# An antibody against a ribbon-helix-helix surface

An exposed β-strand beside a pair of helices poses a mixed chemical problem. Backbone groups need hydrogen-bond partners, nonpolar side chains favor burial, and nearby charges resist losing their water. Here an antibody Fv meets such a site on a bacterial ribbon-helix-helix protein of the CopG domain family. All structures and binding outcomes described here are computed, not measured.

Target sequence: MGSKREVRILPEKKKMGRPTDNPKGTPIHVRLDEEASTILNQYCEQKQVSKMEAARRGIKKLKDDLDK

Starting antibody: VH: EVQLVESGGGLVQPGGSLRLSCAASGFIFSWFTMNWVRQAPGKGLEWVGEIKGEMDSYTTHYAESVKGRFTISRDDSKNSLYLQMNSLKTEDTAVYYCARFPDKNIVTISPDDDEAPWGQGTTVTVSS VL: DIVMTQTPLSLSVTPGQPASISCKSSQSLTKSNGNKYLNWVLQKPGQSPQRLIYEGSRRSSGVPDRFSGSGSGTDFTLKISRVEAEDVGVYYCMQMRTPVTFGQGTKLEIK

Numbering runs sequentially along each chain, not by an antibody convention. Antibody residues are marked heavy or light. Each step mutates the reference, meaning the best design so far, and is compared with it.

## The target strand and the surrounding loops

In the starting model, heavy CDR3 pairs backbone to backbone with target Ile28, Val30 and Leu32, while the light chain meets the helices.

Step 1. Heavy Thr108 hydrogen-bonds to target His29. How does heavy Thr108→Lys alter the way the antibody recognises the target?

Result: Predicted recognition worsens. The variant has no reliable pose, but a long, charged side chain is probably a poor substitute for a short hydroxyl-bearing one beside the histidine.

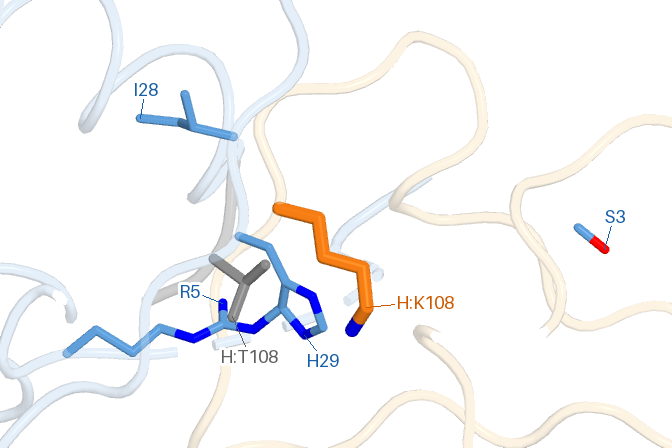
Heavy Thr108→Lys, with the old side chain in gray, the new one in orange, and target Ser3, Arg5, Ile28 and His29 in blue. The close-ups each come from a single predicted structure, whose polar contacts are dashed; the description keeps to bonds found in a majority of the models.

Step 2. Heavy Gly26, in CDR1, just grazes target Met16. With heavy Gly26→Tyr, does the antibody become less sticky toward the target?

Result: No, it is predicted to be about equally sticky, and the reference stays. The pose shifts, but the tyrosine finds no lasting partner.

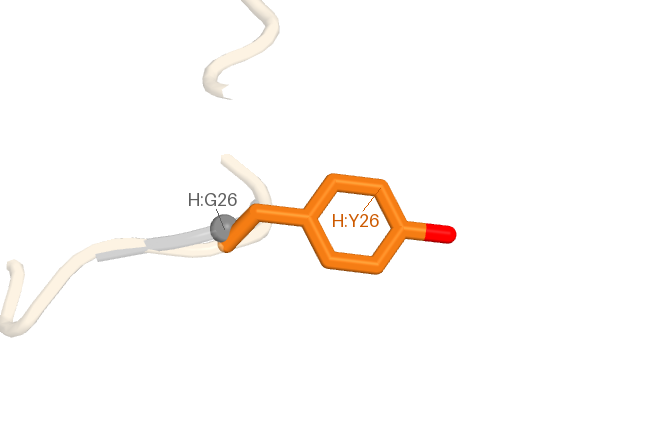
Heavy Gly26→Tyr, with the old antibody laid onto the new pose and no target residue close enough to draw.

Step 3. Heavy Val107 pairs with the backbone of target Val30 and rests against target Leu32, while heavy Ser110 brushes target Pro27 and Met52. Is heavy Val107→Trp/Ser110→Lys a stronger binder than the reference?

Result: No, it is predicted to be weaker, and its placement is uncertain. Tryptophan may crowd the paired strands, although either mutation could be responsible.

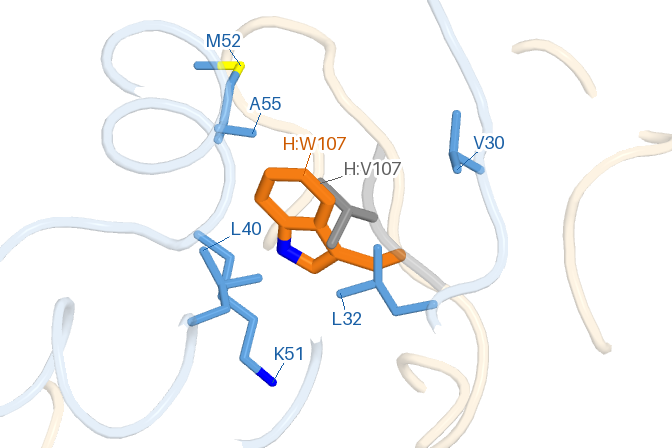
Heavy Val107→Trp, laid onto the earlier pose among target Val30, Leu32, Leu40, Lys51, Met52 and Ala55.

Step 4. Heavy Glu54, in CDR2, has no persistent contact with the target. How does heavy Glu54→Lys alter recognition?

Result: Modelled recognition is essentially unchanged, and glutamate stays. The pose moves, but lysine also makes no stable contact, which may be why reversing the charge matters so little.

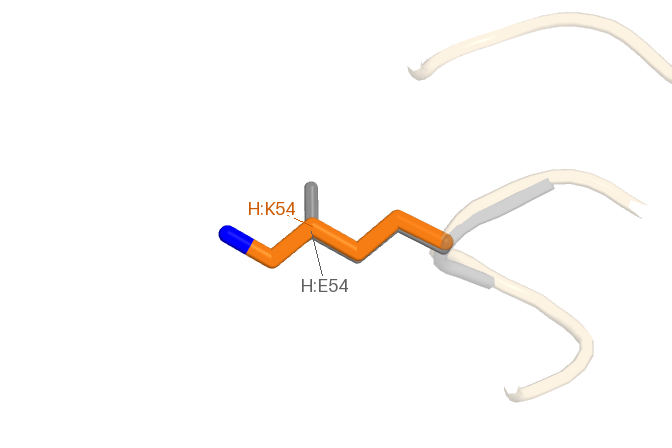
Heavy Glu54→Lys, overlaid in the new pose with no target residue in drawing range.

Step 5. Light Asn33 lies against target Thr38 and shares a backbone hydrogen bond with target Asn41, while heavy Thr108 bonds to target His29. Does heavy Thr108→Phe/light Asn33→Arg make the antibody less sticky?

Result: Yes, it is predicted to be less sticky, and no dependable pose emerges. Phenylalanine lacks threonine's hydroxyl, a loss consistent with step 1, but the arginine may also contribute.

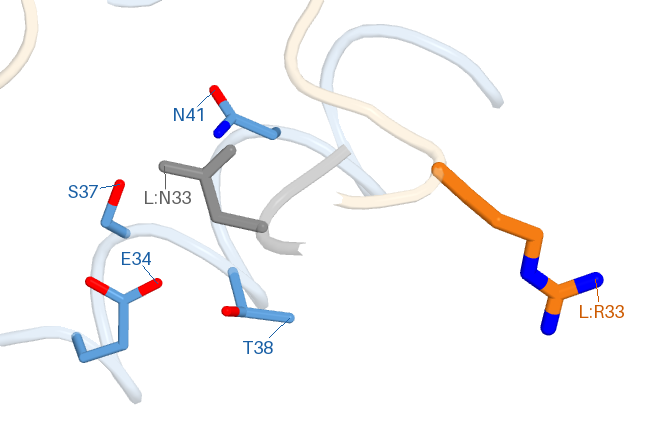
Light Asn33→Arg, laid onto the earlier pose beside target Glu34, Ser37, Thr38 and Asn41.

Step 6. Heavy Gly26 still only skims target Met16. Is heavy Gly26→Phe a stronger binder than the reference?

Result: No, predicted binding is about equivalent, so glycine stays. In a shifted pose, the ring meets target Val7. That residue lies outside the main site, and touching it seems to add little.

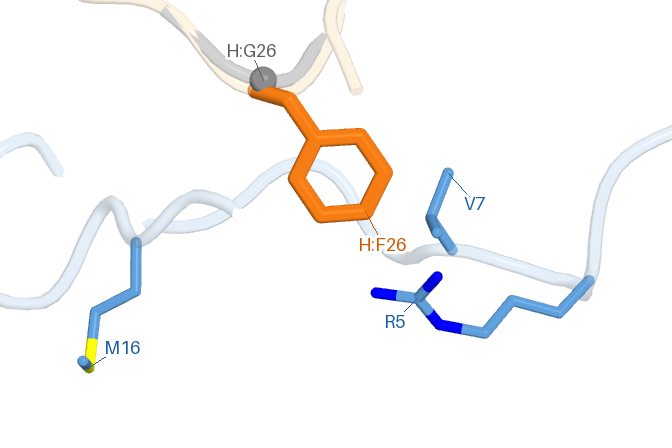
Heavy Gly26→Phe, overlaid in the new pose near target Arg5, Val7 and Met16.

Step 7. Heavy Trp31 covers target Pro27, Ile28 and His29, and makes a backbone hydrogen bond with that histidine. How does heavy Trp31→Met alter recognition?

Result: Predicted recognition worsens, leaving the starting design as the reference. The pose is too uncertain to assign contacts, but flexible methionine plausibly cannot replace a broad, rigid ring.

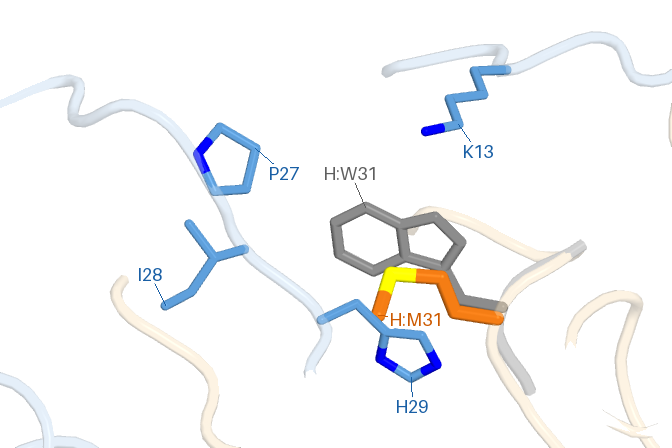
Heavy Trp31→Met, laid onto the earlier pose with target Lys13, Pro27, Ile28 and His29.

## Heavy CDR2 and the flanks of heavy CDR3

Step 8. Heavy Tyr58 has no regular target partner, and heavy Asp113 sits against target Met52. With heavy Tyr58→Thr/Asp113→Gly, does the antibody become less sticky?

Result: No, it is predicted to be far stickier and becomes the reference. The pose shifts, bringing heavy Phe32 against target His29. The threonine makes no lasting contact, and the glycine only grazes target Met52. Removing a charge beside methionine or letting the loop bend may help, but neither mutation can be credited alone.

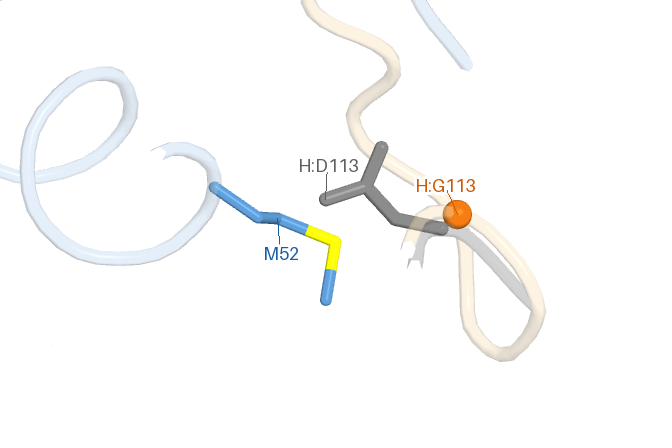
Heavy Asp113→Gly, overlaid in the new pose beside target Met52.

Step 9. Heavy Gly113 now lightly touches target Met52. Is heavy Gly113→Arg a stronger binder than the reference?

Result: No, it is predicted to be far weaker. Arginine finds no stable partner, the pose moves, and light Arg58 loses its hydrogen bond to the backbone of target Val49. This part of the loop may need a small, flexible, uncharged residue.

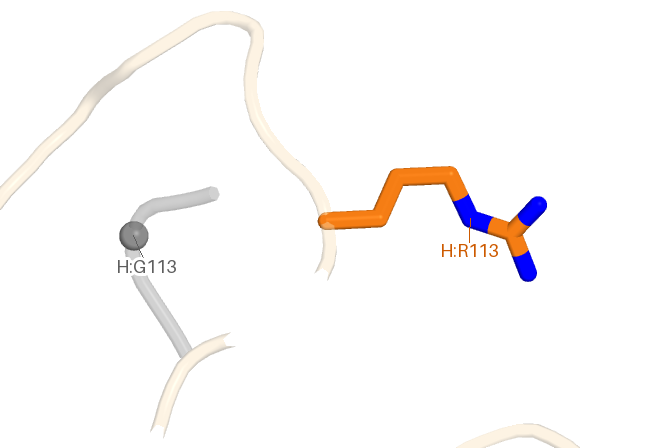
Heavy Gly113→Arg, overlaid in the new pose with no target residue near enough to show.

Step 10. Heavy Asn105 pairs with the backbone of target Leu32 and hydrogen-bonds to target Ser37, while heavy Asp114 skims target Ser50 and Met52. How does heavy Asn105→Leu/Asp114→Ser alter recognition?

Result: Predicted recognition worsens greatly. In the altered pose, leucine keeps the backbone pairing but loses the bond to target Ser37, and the new serine has no steady contact. Either change could account for the decline.

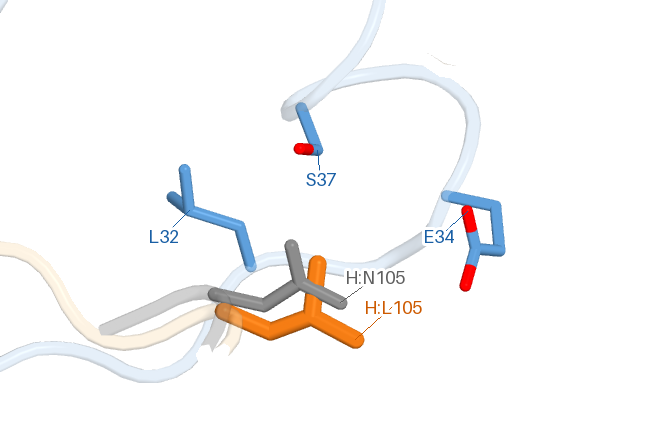
Heavy Asn105→Leu, overlaid in the new pose with target Leu32, Glu34 and Ser37.

Step 11. Heavy Met55 leans on target His29 and Arg31. Does heavy Met55→Leu make the antibody less sticky?

Result: No, computed stickiness is about the same, and methionine stays. After a shift in pose, leucine lies against target His29 and Val30 and makes a backbone hydrogen bond with target Arg31. The two similarly sized nonpolar residues seem interchangeable here.

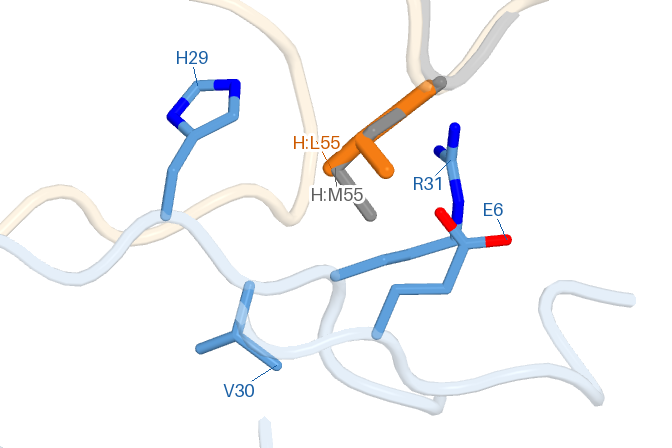
Heavy Met55→Leu, overlaid in the new pose with target Glu6, His29, Val30 and Arg31.

## The helical face and the strand beside it

Step 12. Light Arg58, in CDR2, hydrogen-bonds to the backbone of target Val49. Is light Arg58→Phe a stronger binder than the reference?

Result: Yes, it is predicted to be stronger and becomes the reference. The ring settles against target Cys44 and Gln48. As the pose shifts, heavy Lys104 gains a backbone hydrogen bond with target Lys51, while heavy Phe32 leaves target His29 and heavy Asn105 loses its bond to target Ser37. Covering the end of the helix with a nonpolar ring may outweigh the losses.

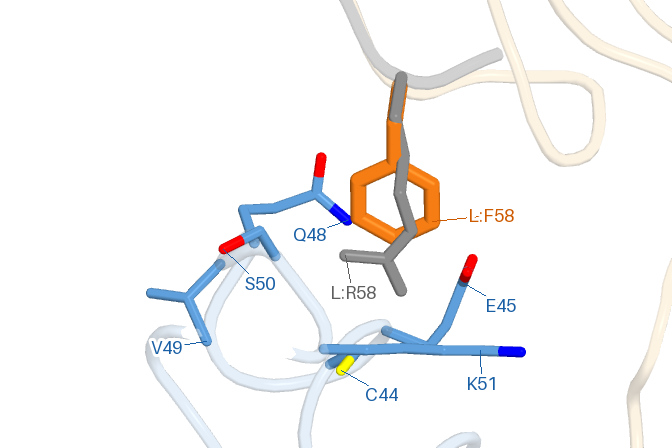
Light Arg58→Phe beside target Cys44, Glu45, Gln48, Val49, Ser50 and Lys51.

Step 13. Heavy Trp31 spans target Pro27, Ile28 and His29, and light Phe58 contacts target Cys44 and Gln48. How does heavy Trp31→His/light Phe58→Ile alter recognition?

Result: Modelled recognition worsens. Histidine keeps the backbone bond with target His29 but loses target Ile28, and isoleucine loses target Cys44. The shifted pose adds contacts through heavy Met55, Ser110 and Asp114, apparently without compensating. Both replacements are smaller, and their effects cannot be separated.

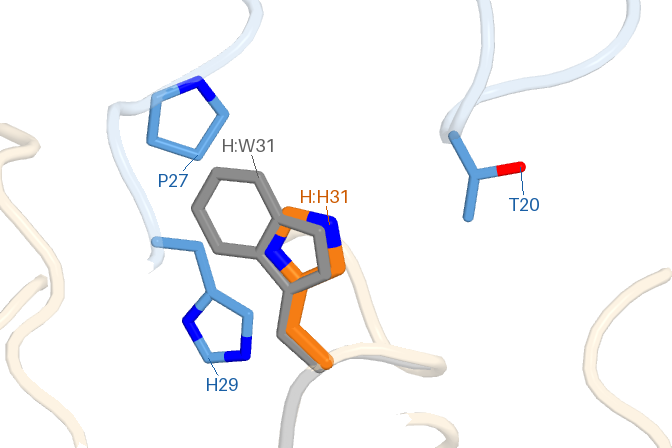
Heavy Trp31→His, overlaid in the new pose with target Thr20, Pro27 and His29.

Step 14. The reference retains heavy Trp31 across target Pro27, Ile28 and His29. With heavy Trp31→Gln, does the antibody become less sticky?

Result: Yes, it is predicted to be far less sticky. Glutamine touches only target His29, to which it hydrogen-bonds. The pose changes, and although heavy Phe32 and Ser110 gain contacts, heavy Ile109 loses target Arg56 and light Phe58 loses target Gln48. A flexible amide seems a poor stand-in for an aromatic face.

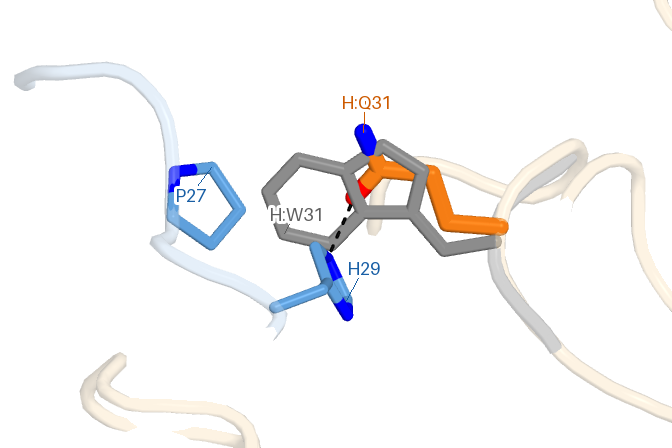
Heavy Trp31→Gln, overlaid in the new pose beside target Pro27 and His29.

Step 15. Heavy Lys104 makes a backbone hydrogen bond with target Lys51. Is heavy Lys104→Pro a stronger binder than the reference?

Result: Yes, predicted binding is stronger, and this variant becomes the reference. Proline keeps the bond. In the adjusted pose, heavy Asp103 forms a salt bridge with target Arg31 and heavy Phe32 returns to target His29. Proline may stiffen the loop usefully, and removing a positive charge near target Lys51 may also help.

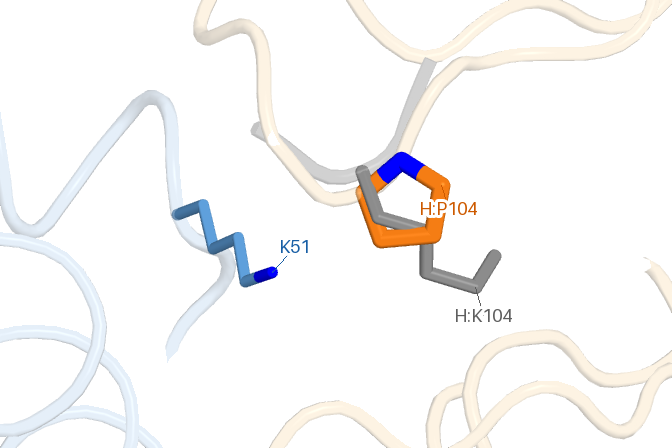
Heavy Lys104→Pro, overlaid in the new pose beside target Lys51.

Step 16. Heavy Trp31 still covers target Pro27, Ile28 and His29. How does heavy Trp31→Tyr alter recognition?

Result: Predicted recognition is about the same, and tryptophan stays. Tyrosine retains only the packing and backbone bond with target His29. As the pose shifts, heavy Ser110 meets target Pro27 and heavy Phe32 leaves target His29. A large aromatic ring against that histidine may matter more than reaching its neighbors.

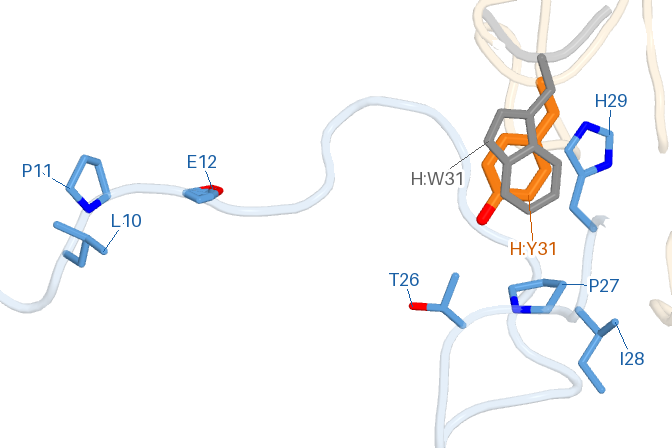
Heavy Trp31→Tyr among target residues including Thr26, Pro27, Ile28 and His29.

## The whole interface

The best design is the reference from step 15, carrying heavy Tyr58→Thr/Lys104→Pro/Asp113→Gly and light Arg58→Phe. It is predicted to bind far better than the start, and its interface is modelled with confidence.

Final antibody: VH: EVQLVESGGGLVQPGGSLRLSCAASGFIFSWFTMNWVRQAPGKGLEWVGEIKGEMDSTTTHYAESVKGRFTISRDDSKNSLYLQMNSLKTEDTAVYYCARFPDPNIVTISPDGDEAPWGQGTTVTVSS VL: DIVMTQTPLSLSVTPGQPASISCKSSQSLTKSNGNKYLNWVLQKPGQSPQRLIYEGSFRSSGVPDRFSGSGSGTDFTLKISRVEAEDVGVYYCMQMRTPVTFGQGTKLEIK

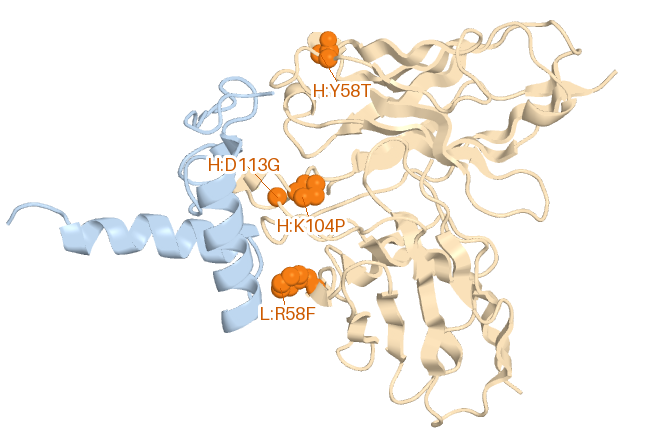
The final complex, with the target in pale blue, the antibody in pale orange, and side chains that differ from the start as orange spheres.

The predictions favor a binder that extends the target's strand through the backbones of heavy Asn105, Val107 and Ile109. The latter two supply branched nonpolar side chains facing target Leu32, Met52 and Ala55, while the small, polar heavy Thr108 bonds to target His29. A large aromatic residue, tryptophan or tyrosine, is favored at heavy position 31, and methionine or leucine serves at heavy 55. Proline at heavy 104 and glycine at heavy 113 appear to suit the loop's shape.

Around this core, the favored design matches target Arg31 with heavy Asp56 and Asp103, and target Lys51 with light Glu55. The ring of light Phe58 covers target Cys44 and Val49.

The predictions argue against lysine at heavy 108, arginine at heavy 113, and methionine or glutamine at heavy 31. Bulky rings at heavy 107 or 108 and leucine at heavy 105 are also suspect, though each was tried only alongside another mutation. The substitutions tried at heavy 26 and 54, away from the core, offer no predicted gain.